# Substitutions in a nanobody designed against a bleomycin resistance protein

Our target was a bacterial bleomycin resistance protein: MRQTVIPQLRVLSAERSLPFYVDGLGFSVDWQHQFEPGFPLFLQITREGQTLFLTEHTGDCEVGGAVYLIVPDVDECHRRFRANGVTPTEAPHDTPWGSREMSVTDPDGNRLRFATDAD

Our starting binder was this nanobody: QVQLVETGGGLVQAGGSLRLSCAASGNIDKLFSSGWYRQAPGKQRELVAAISFFGIKAYADSVQGRFTISRDNAKNAVYLQMNSLTPEDTAVYFCNARTEFRRGRRKEEKYWGQGTQVTVSS

Structure prediction before any mutation:
Amino acid sequence: MRQTVIPQLRVLSAERSLPFYVDGLGFSVDWQHQFEPGFPLFLQITREGQTLFLTEHTGDCEVGGAVYLIVPDVDECHRRFRANGVTPTEAPHDTPWGSREMSVTDPDGNRLRFATDAD
Amino acid sequence: QVQLVETGGGLVQAGGSLRLSCAASGNIDKLFSSGWYRQAPGKQRELVAAISFFGIKAYADSVQGRFTISRDNAKNAVYLQMNSLTPEDTAVYFCNARTEFRRGRRKEEKYWGQGTQVTVSS
Repeated sequence: MRQTVIPQLRVLSAERSLPFYVDGLGFSVDWQHQFEPGFPLFLQITREGQTLFLTEHTGDCEVGGAVYLIVPDVDECHRRFRANGVTPTEAPHDTPWGSREMSVTDPDGNRLRFATDAD
Repeated sequence: QVQLVETGGGLVQAGGSLRLSCAASGNIDKLFSSGWYRQAPGKQRELVAAISFFGIKAYADSVQGRFTISRDNAKNAVYLQMNSLTPEDTAVYFCNARTEFRRGRRKEEKYWGQGTQVTVSS
């Protein structure tokens, strides 16, 4: 399924957050923008066809956001993230609504939930 | 390439207002942001106001609250509303447009207009 909505998350520092997203979770940086050197960054990142925006701009959005990412095998995501030094906030578990889910939290308190549907 | 044409400059008395317009043409699909810079005699060019594709705005401290940047995507135009002008706002104002920086490409492209003179008299 092609993504038609791009969630945006606030990060306080791309320098601090990108190791978590890139090295920890396996995202790639597609592009970034700032108006001048030293101004806030705005970035697009993608992992396995799933794209997010990250913004350093105040007033653009606030920290503590959440995204829900449907993936083929959340247990494989767990193994990869743990191998890269990322400890889940909630390890993979079954939900009452028929999915298997894991949660990770970025350095600023944004939550990424990875889920595999039971179908 | 991208061409940028500024209009709306001129002479105005202190306390007055002007509205600058910047029309973009050419291969504009790559543009990610645009804005206004100014350069007074003997000074370096400085960012005055900018707006991104997503509507994120930035202003120099010296113009915050007095200047407003806006965009009309249908006309491929960017505007700078300048209120409460002072003689210190006297400068040549340049429209600027920029592409995003892509991983692995590393090159940002910047485009400039010819400039329009704004003169604020007391």

The site is a stretch of target strand from S28 to H33, the loop that follows with F35, E36 and F39, and the neighboring F42, F53, H57 and D60. At the outset, the binder's CDR1 lay against target W31, H33 and F35, and CDR2 covered the phenylalanines. CDR3 ran along the strand, while framework Y37 and L47 met target E36.

Every structure and binding effect you will meet here was computed, and none was measured in a laboratory. Residues are numbered sequentially along each chain, without an antibody numbering scheme. Each mutant was built on, and compared with, the best design so far, which we'll call the template.

## A50S and E100M

For the mutant with A50S in CDR2 and E100M in CDR3, we'd expect weaker binding than the template's. Binder A50 had rested against target F35, and binder E100 against target W31. The mutant could not be placed reliably, so we had no new contacts to inspect. A hydroxyl may have been unwelcome beside F35, but either substitution could have been responsible, and we kept neither.

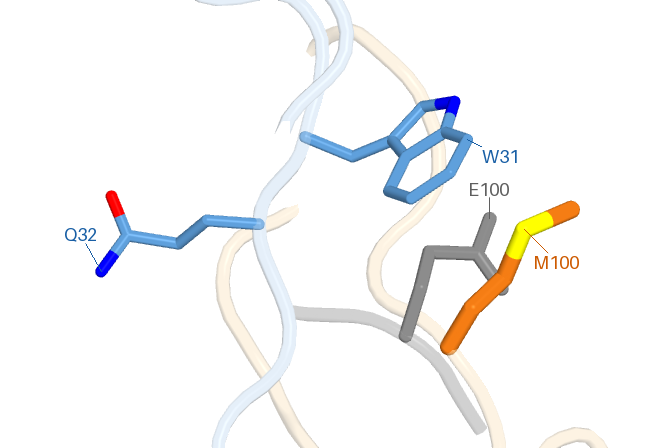
E100M near target W31 and Q32, with the old side chain in gray, the new one in orange and target residues in blue. Throughout, dashed lines are the polar contacts of just the one model drawn; the text counts only contacts that most of the models share.

## I56H

Introduced into CDR2, I56H was a predicted improvement for binding. The isoleucine had sat among target F35, F42, H57 and D60. Histidine kept all those neighbors and added a hydrogen bond to D60. That corner of the target is part aromatic and part polar, which probably suited a flat ring carrying a hydrogen-bond donor. This mutant became the template.

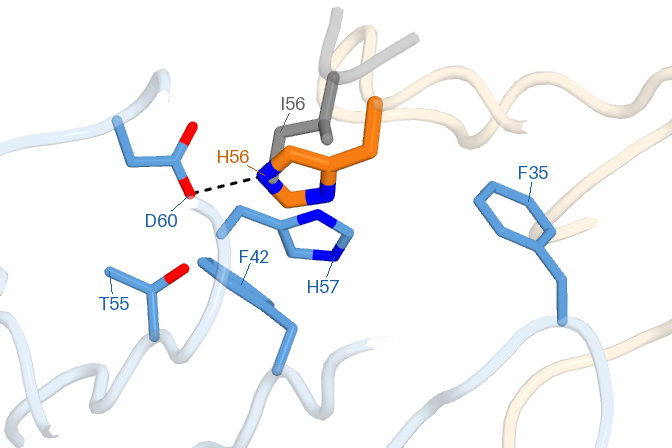
I56H among target F35, F42, T55, H57 and D60.

## F101L and R102L

With F101L and R102L in CDR3, the complex was predicted to form about as readily as before. Binder F101 had leaned on target Q32, whereas L101 only grazed W31 and Q32. Binder R102 had just brushed target D30 and W31, and L102 just brushed D30. Apparently neither original side chain was contributing much that leucine couldn't replace. The template stayed as it was.

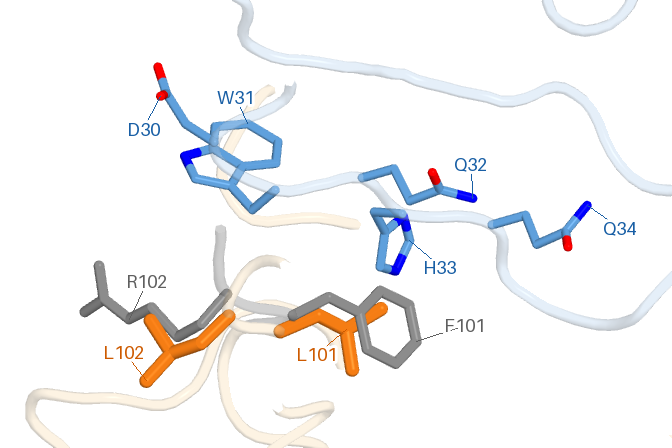
F101L and R102L beside the target segment from D30 to Q34.

## F101I

With F101I alone, the binder was expected to track the template closely. The phenylalanine's contact with target Q32 gave way to a hydrogen bond between the two backbones. Such a bond needs no particular side chain, and the ring seemed dispensable. We did not carry the substitution forward at this point.

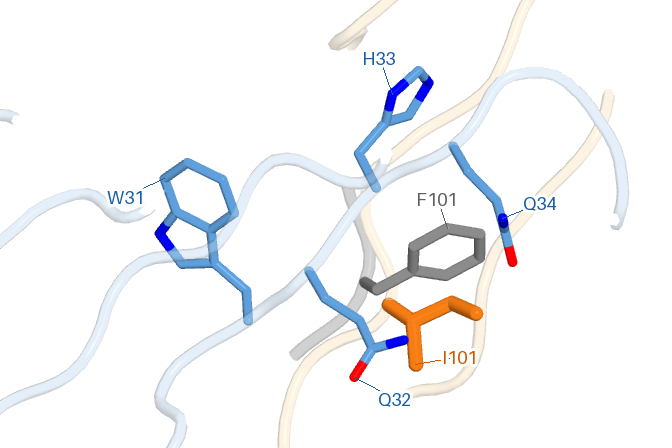
F101I beside target W31, Q32, H33 and Q34.

## S33I

Predicted binding by the S33I mutant trailed that of the template. Binder S33, in CDR1, had hydrogen-bonded to target H33 and nestled against both H33 and F35. Isoleucine made no lasting contact with the target. Farther away, binder L47 lost touch with target F39, and binder F101 with target Q32. A larger side chain without a hydroxyl probably fitted this spot poorly, and serine stayed.

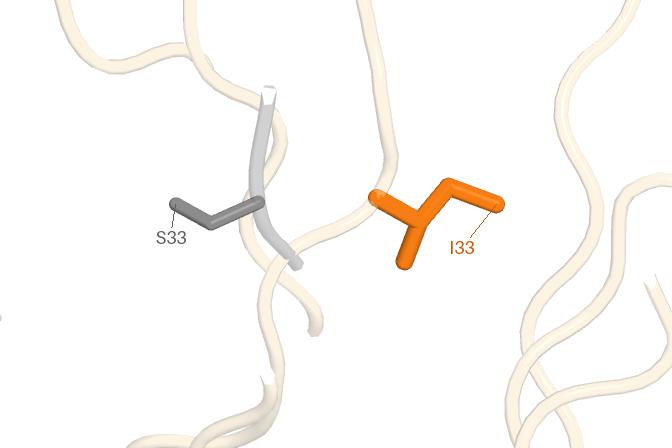
S33I, with the old binder laid onto the new pose and no target residue near enough to be drawn.

## F54D and H56Y

It seemed from the prediction that F54D and H56Y, placed together in CDR2, were highly unfavorable to binding. Binder F54 had lain against target W31, F42 and F53, while H56 had occupied the corner by D60. No trustworthy pose emerged for the mutant. Putting a carboxylate against aromatic rings is usually costly, and tyrosine may have been too long for histidine's place. We couldn't separate those effects, and both substitutions were dropped.

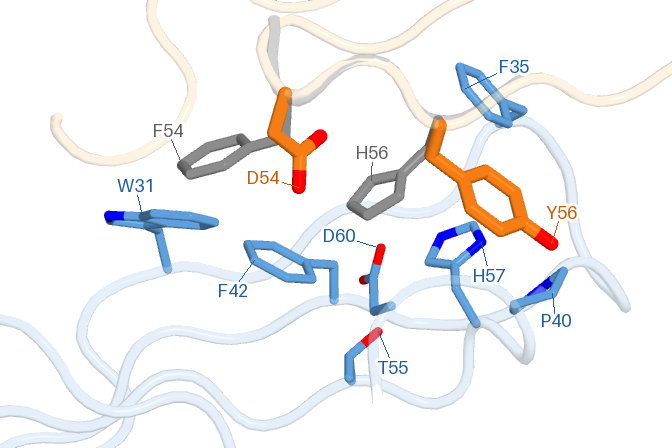
F54D and H56Y laid onto the earlier design's pose, near target W31, F35, F42, H57 and D60.

## R103M

For the R103M mutant, we'd expect binding on par with the template's. Binder R103, in CDR3, had touched target V29 and D30 and formed a backbone-to-backbone hydrogen bond with D30. Methionine held no stable contact, and binder F101 also came away from target Q32. These losses don't explain the unchanged outcome. The arginine remained.

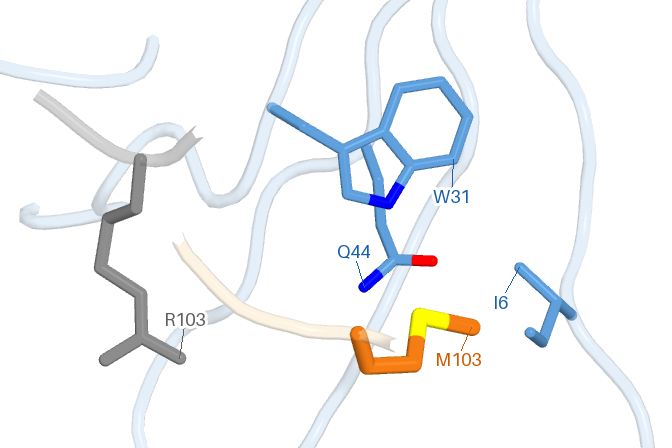
R103M, with the old binder laid onto the new pose, near target I6, W31 and Q44.

## S33V

Introduced into the template, S33V was a predicted setback for binding. Valine still touched target H33 and F35, but it could not make serine's hydrogen bond to H33. Binder F101 again lost its contact with target Q32. Nonpolar contact alone was evidently a poor exchange for the hydroxyl, so we kept serine.

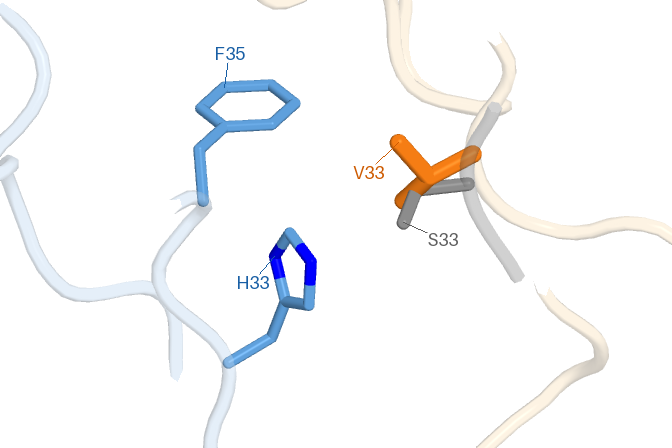
S33V beside target H33 and F35.

## S52L and F101Y

With S52L in CDR2 and F101Y in CDR3, the modelled complex formed far less readily. Binder S52 had sat against target F35, and F101 against target Q32, but the mutant's position on the target was too uncertain to interpret. Since position 101 had tolerated other side chains, we might suspect that leucine crowded F35, although this pair could not establish it. Neither substitution was retained.

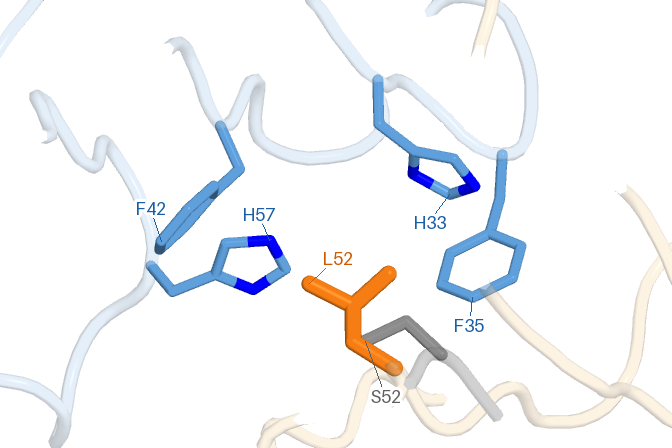
S52L near target H33, F35, F42 and H57.

## S33T

Carrying S33T, the binder was expected to perform much like the template. Threonine preserved the hydrogen bond to target H33 and the contact with F35. Compare it with valine, which has nearly the same shape but no hydroxyl and had fared worse. That pointed to the hydrogen bond as the thing this position needed. With no gain, the template was unchanged.

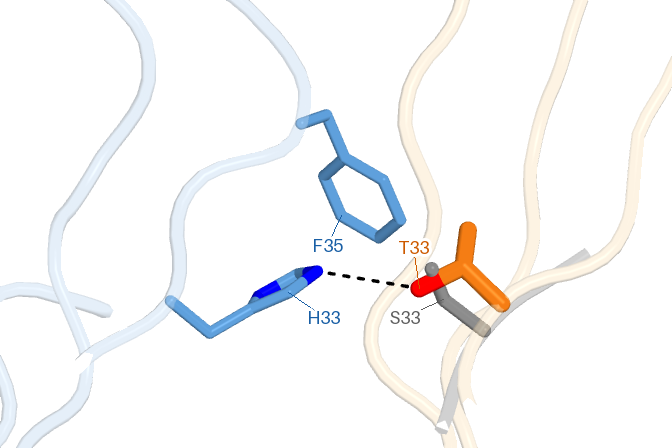
S33T beside target H33 and F35.

## S33N and F101Y

Computed binding by the mutant with S33N and F101Y fell short of the template's. Asparagine touched target H33, but lost serine's hydrogen bond and its contact with F35. Tyrosine gave up target Q32 and only skimmed W31. Binder F32 also slipped off target W31 and H33. The result fitted a preference for a small hydroxyl side chain at 33, though the tyrosine may have contributed. We set both aside.

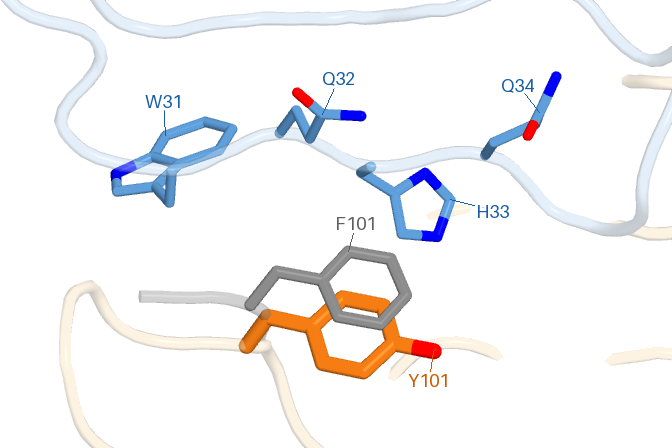
F101Y beside target W31, Q32, H33 and Q34.

## R98E and F101I

It seemed that R98E and F101I, placed together in CDR3, were favorable to predicted binding. Binder R98 had formed a salt bridge with target E36 and a hydrogen bond to the backbone of F35. Glutamate lost both and made only glancing contact with F35. Binder I101 again paired its backbone with that of target Q32.

F101I alone had been neutral on this same template, so the gain appeared to require R98E, by itself or in combination. The contacts don't tell us why giving up a salt bridge helped. This mutant became the template.

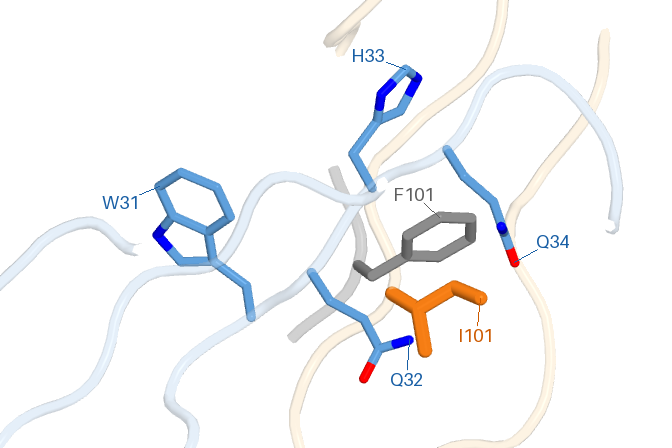
F101I, here in the R98E mutant, beside target W31, Q32, H33 and Q34.

## E100P and R102Y

For the mutant with E100P and R102Y, we'd expect stronger binding than the template's. Both CDR3 positions touched target W31 before and after. Binder R103 gained contact with target D30, while binder F54 lost contact with W31. Proline and tyrosine offer rings that suit a tryptophan's face, and proline may also have stiffened the loop. Neither was tried alone, so the credit went to the pair, and both were carried forward.

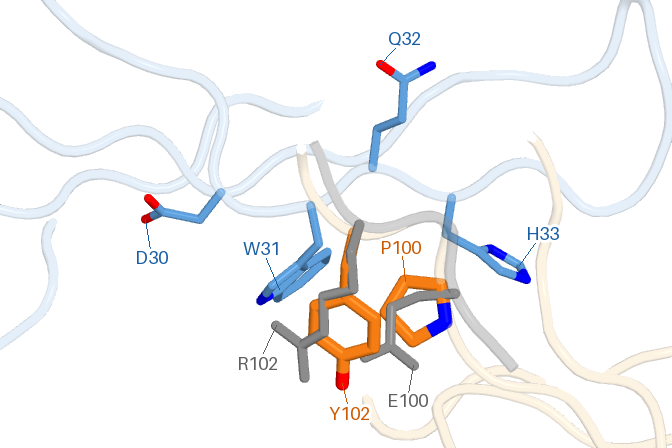
E100P and R102Y beside target D30, W31, Q32 and H33.

## H56S and K57T

Introduced into CDR2, H56S and K57T were a large setback for predicted binding. Serine still hydrogen-bonded to target D60 and touched target H57, but it lost histidine's packing against F35 and F42. Binder position 57 stayed at the fringe of the interface with either side chain. A new hydrogen bond from binder E98 to target H33 did not compensate. The likeliest reading was that position 56 needed bulk as well as a donor, although K57T could have shared the blame. We kept the template.

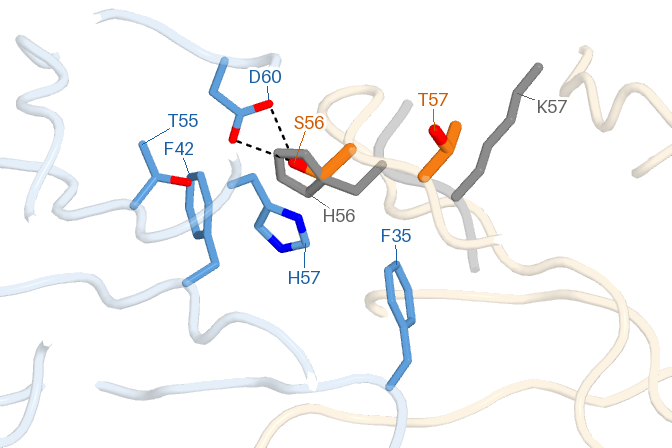
H56S and K57T near target F35, F42, T55, H57 and D60.

## P100E and R103F

With P100E and R103F, the complex was predicted to form much less readily. The restored glutamate scarcely reached target W31, and binder Y102 lost that tryptophan too, though binder F54 regained it. Binder R103 had been hydrogen-bonded to target S28 and to the backbone of D30. Phenylalanine lost those bonds and settled against target L18, V29 and Q32. CDR3 had apparently shifted along the strand, but we couldn't say which substitution drove it. Neither was kept.

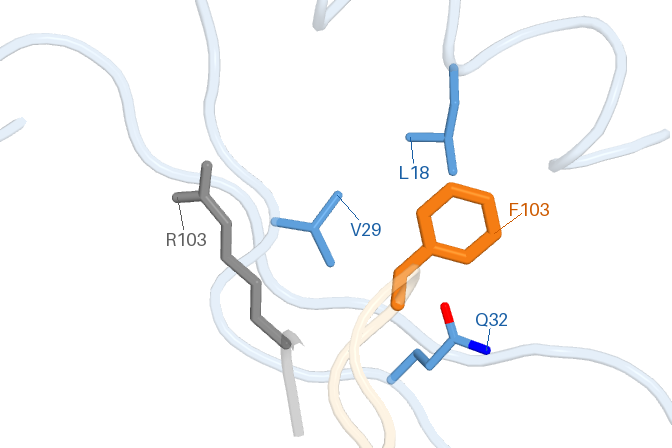
R103F, with the old binder laid onto the new pose, near target L18, V29 and Q32.

## The final design

The best design overall carried I56H, R98E, E100P, F101I and R102Y: QVQLVETGGGLVQAGGSLRLSCAASGNIDKLFSSGWYRQAPGKQRELVAAISFFGHKAYADSVQGRFTISRDNAKNAVYLQMNSLTPEDTAVYFCNAETPIYRGRRKEEKYWGQGTQVTVSS

Its modelled interface was a confident one, and its predicted binding was far better than the starting nanobody's.

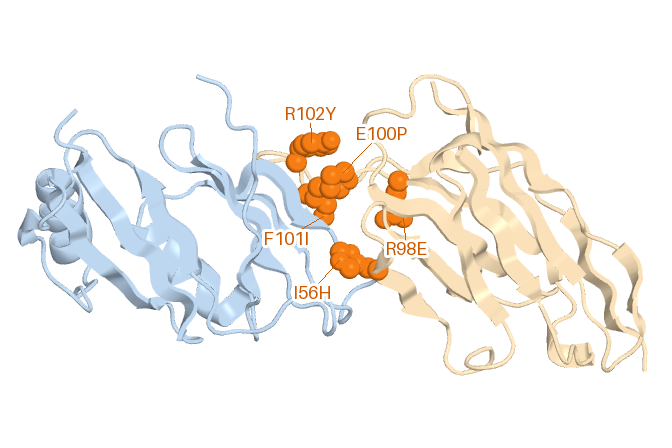
The whole final complex, with the target in pale blue, the binder in pale orange and the side chains that differ from the start as orange spheres.

## What this target wants from a binder

The predictions favored a snug fit around target F35, supplied by the binder's small S33, A50, S52 and A58. Position 33 did best with serine or threonine, whose hydroxyl could bond to target H33. At 56, histidine was favored, combining packing against target F35 and F42 with a hydrogen bond to D60. Binder F32 and F54 added aromatic contacts, and framework Y37 and L47 met target E36.

Along the target strand, the predictions favored P100 and Y102 together against W31, with backbone hydrogen bonds from binder 101 and 103 to Q32 and D30. Position 101 accepted phenylalanine, isoleucine or leucine. At 98, glutamate was preferred alongside I101, so the salt bridge to target E36 appeared dispensable.

The clearest thing to avoid was a nonpolar side chain at 33. On the evidence of paired substitutions only, the predictions also argued against serine at 50, leucine at 52, a charge at 54, serine or tyrosine at 56, and phenylalanine at 103 combined with the loss of P100.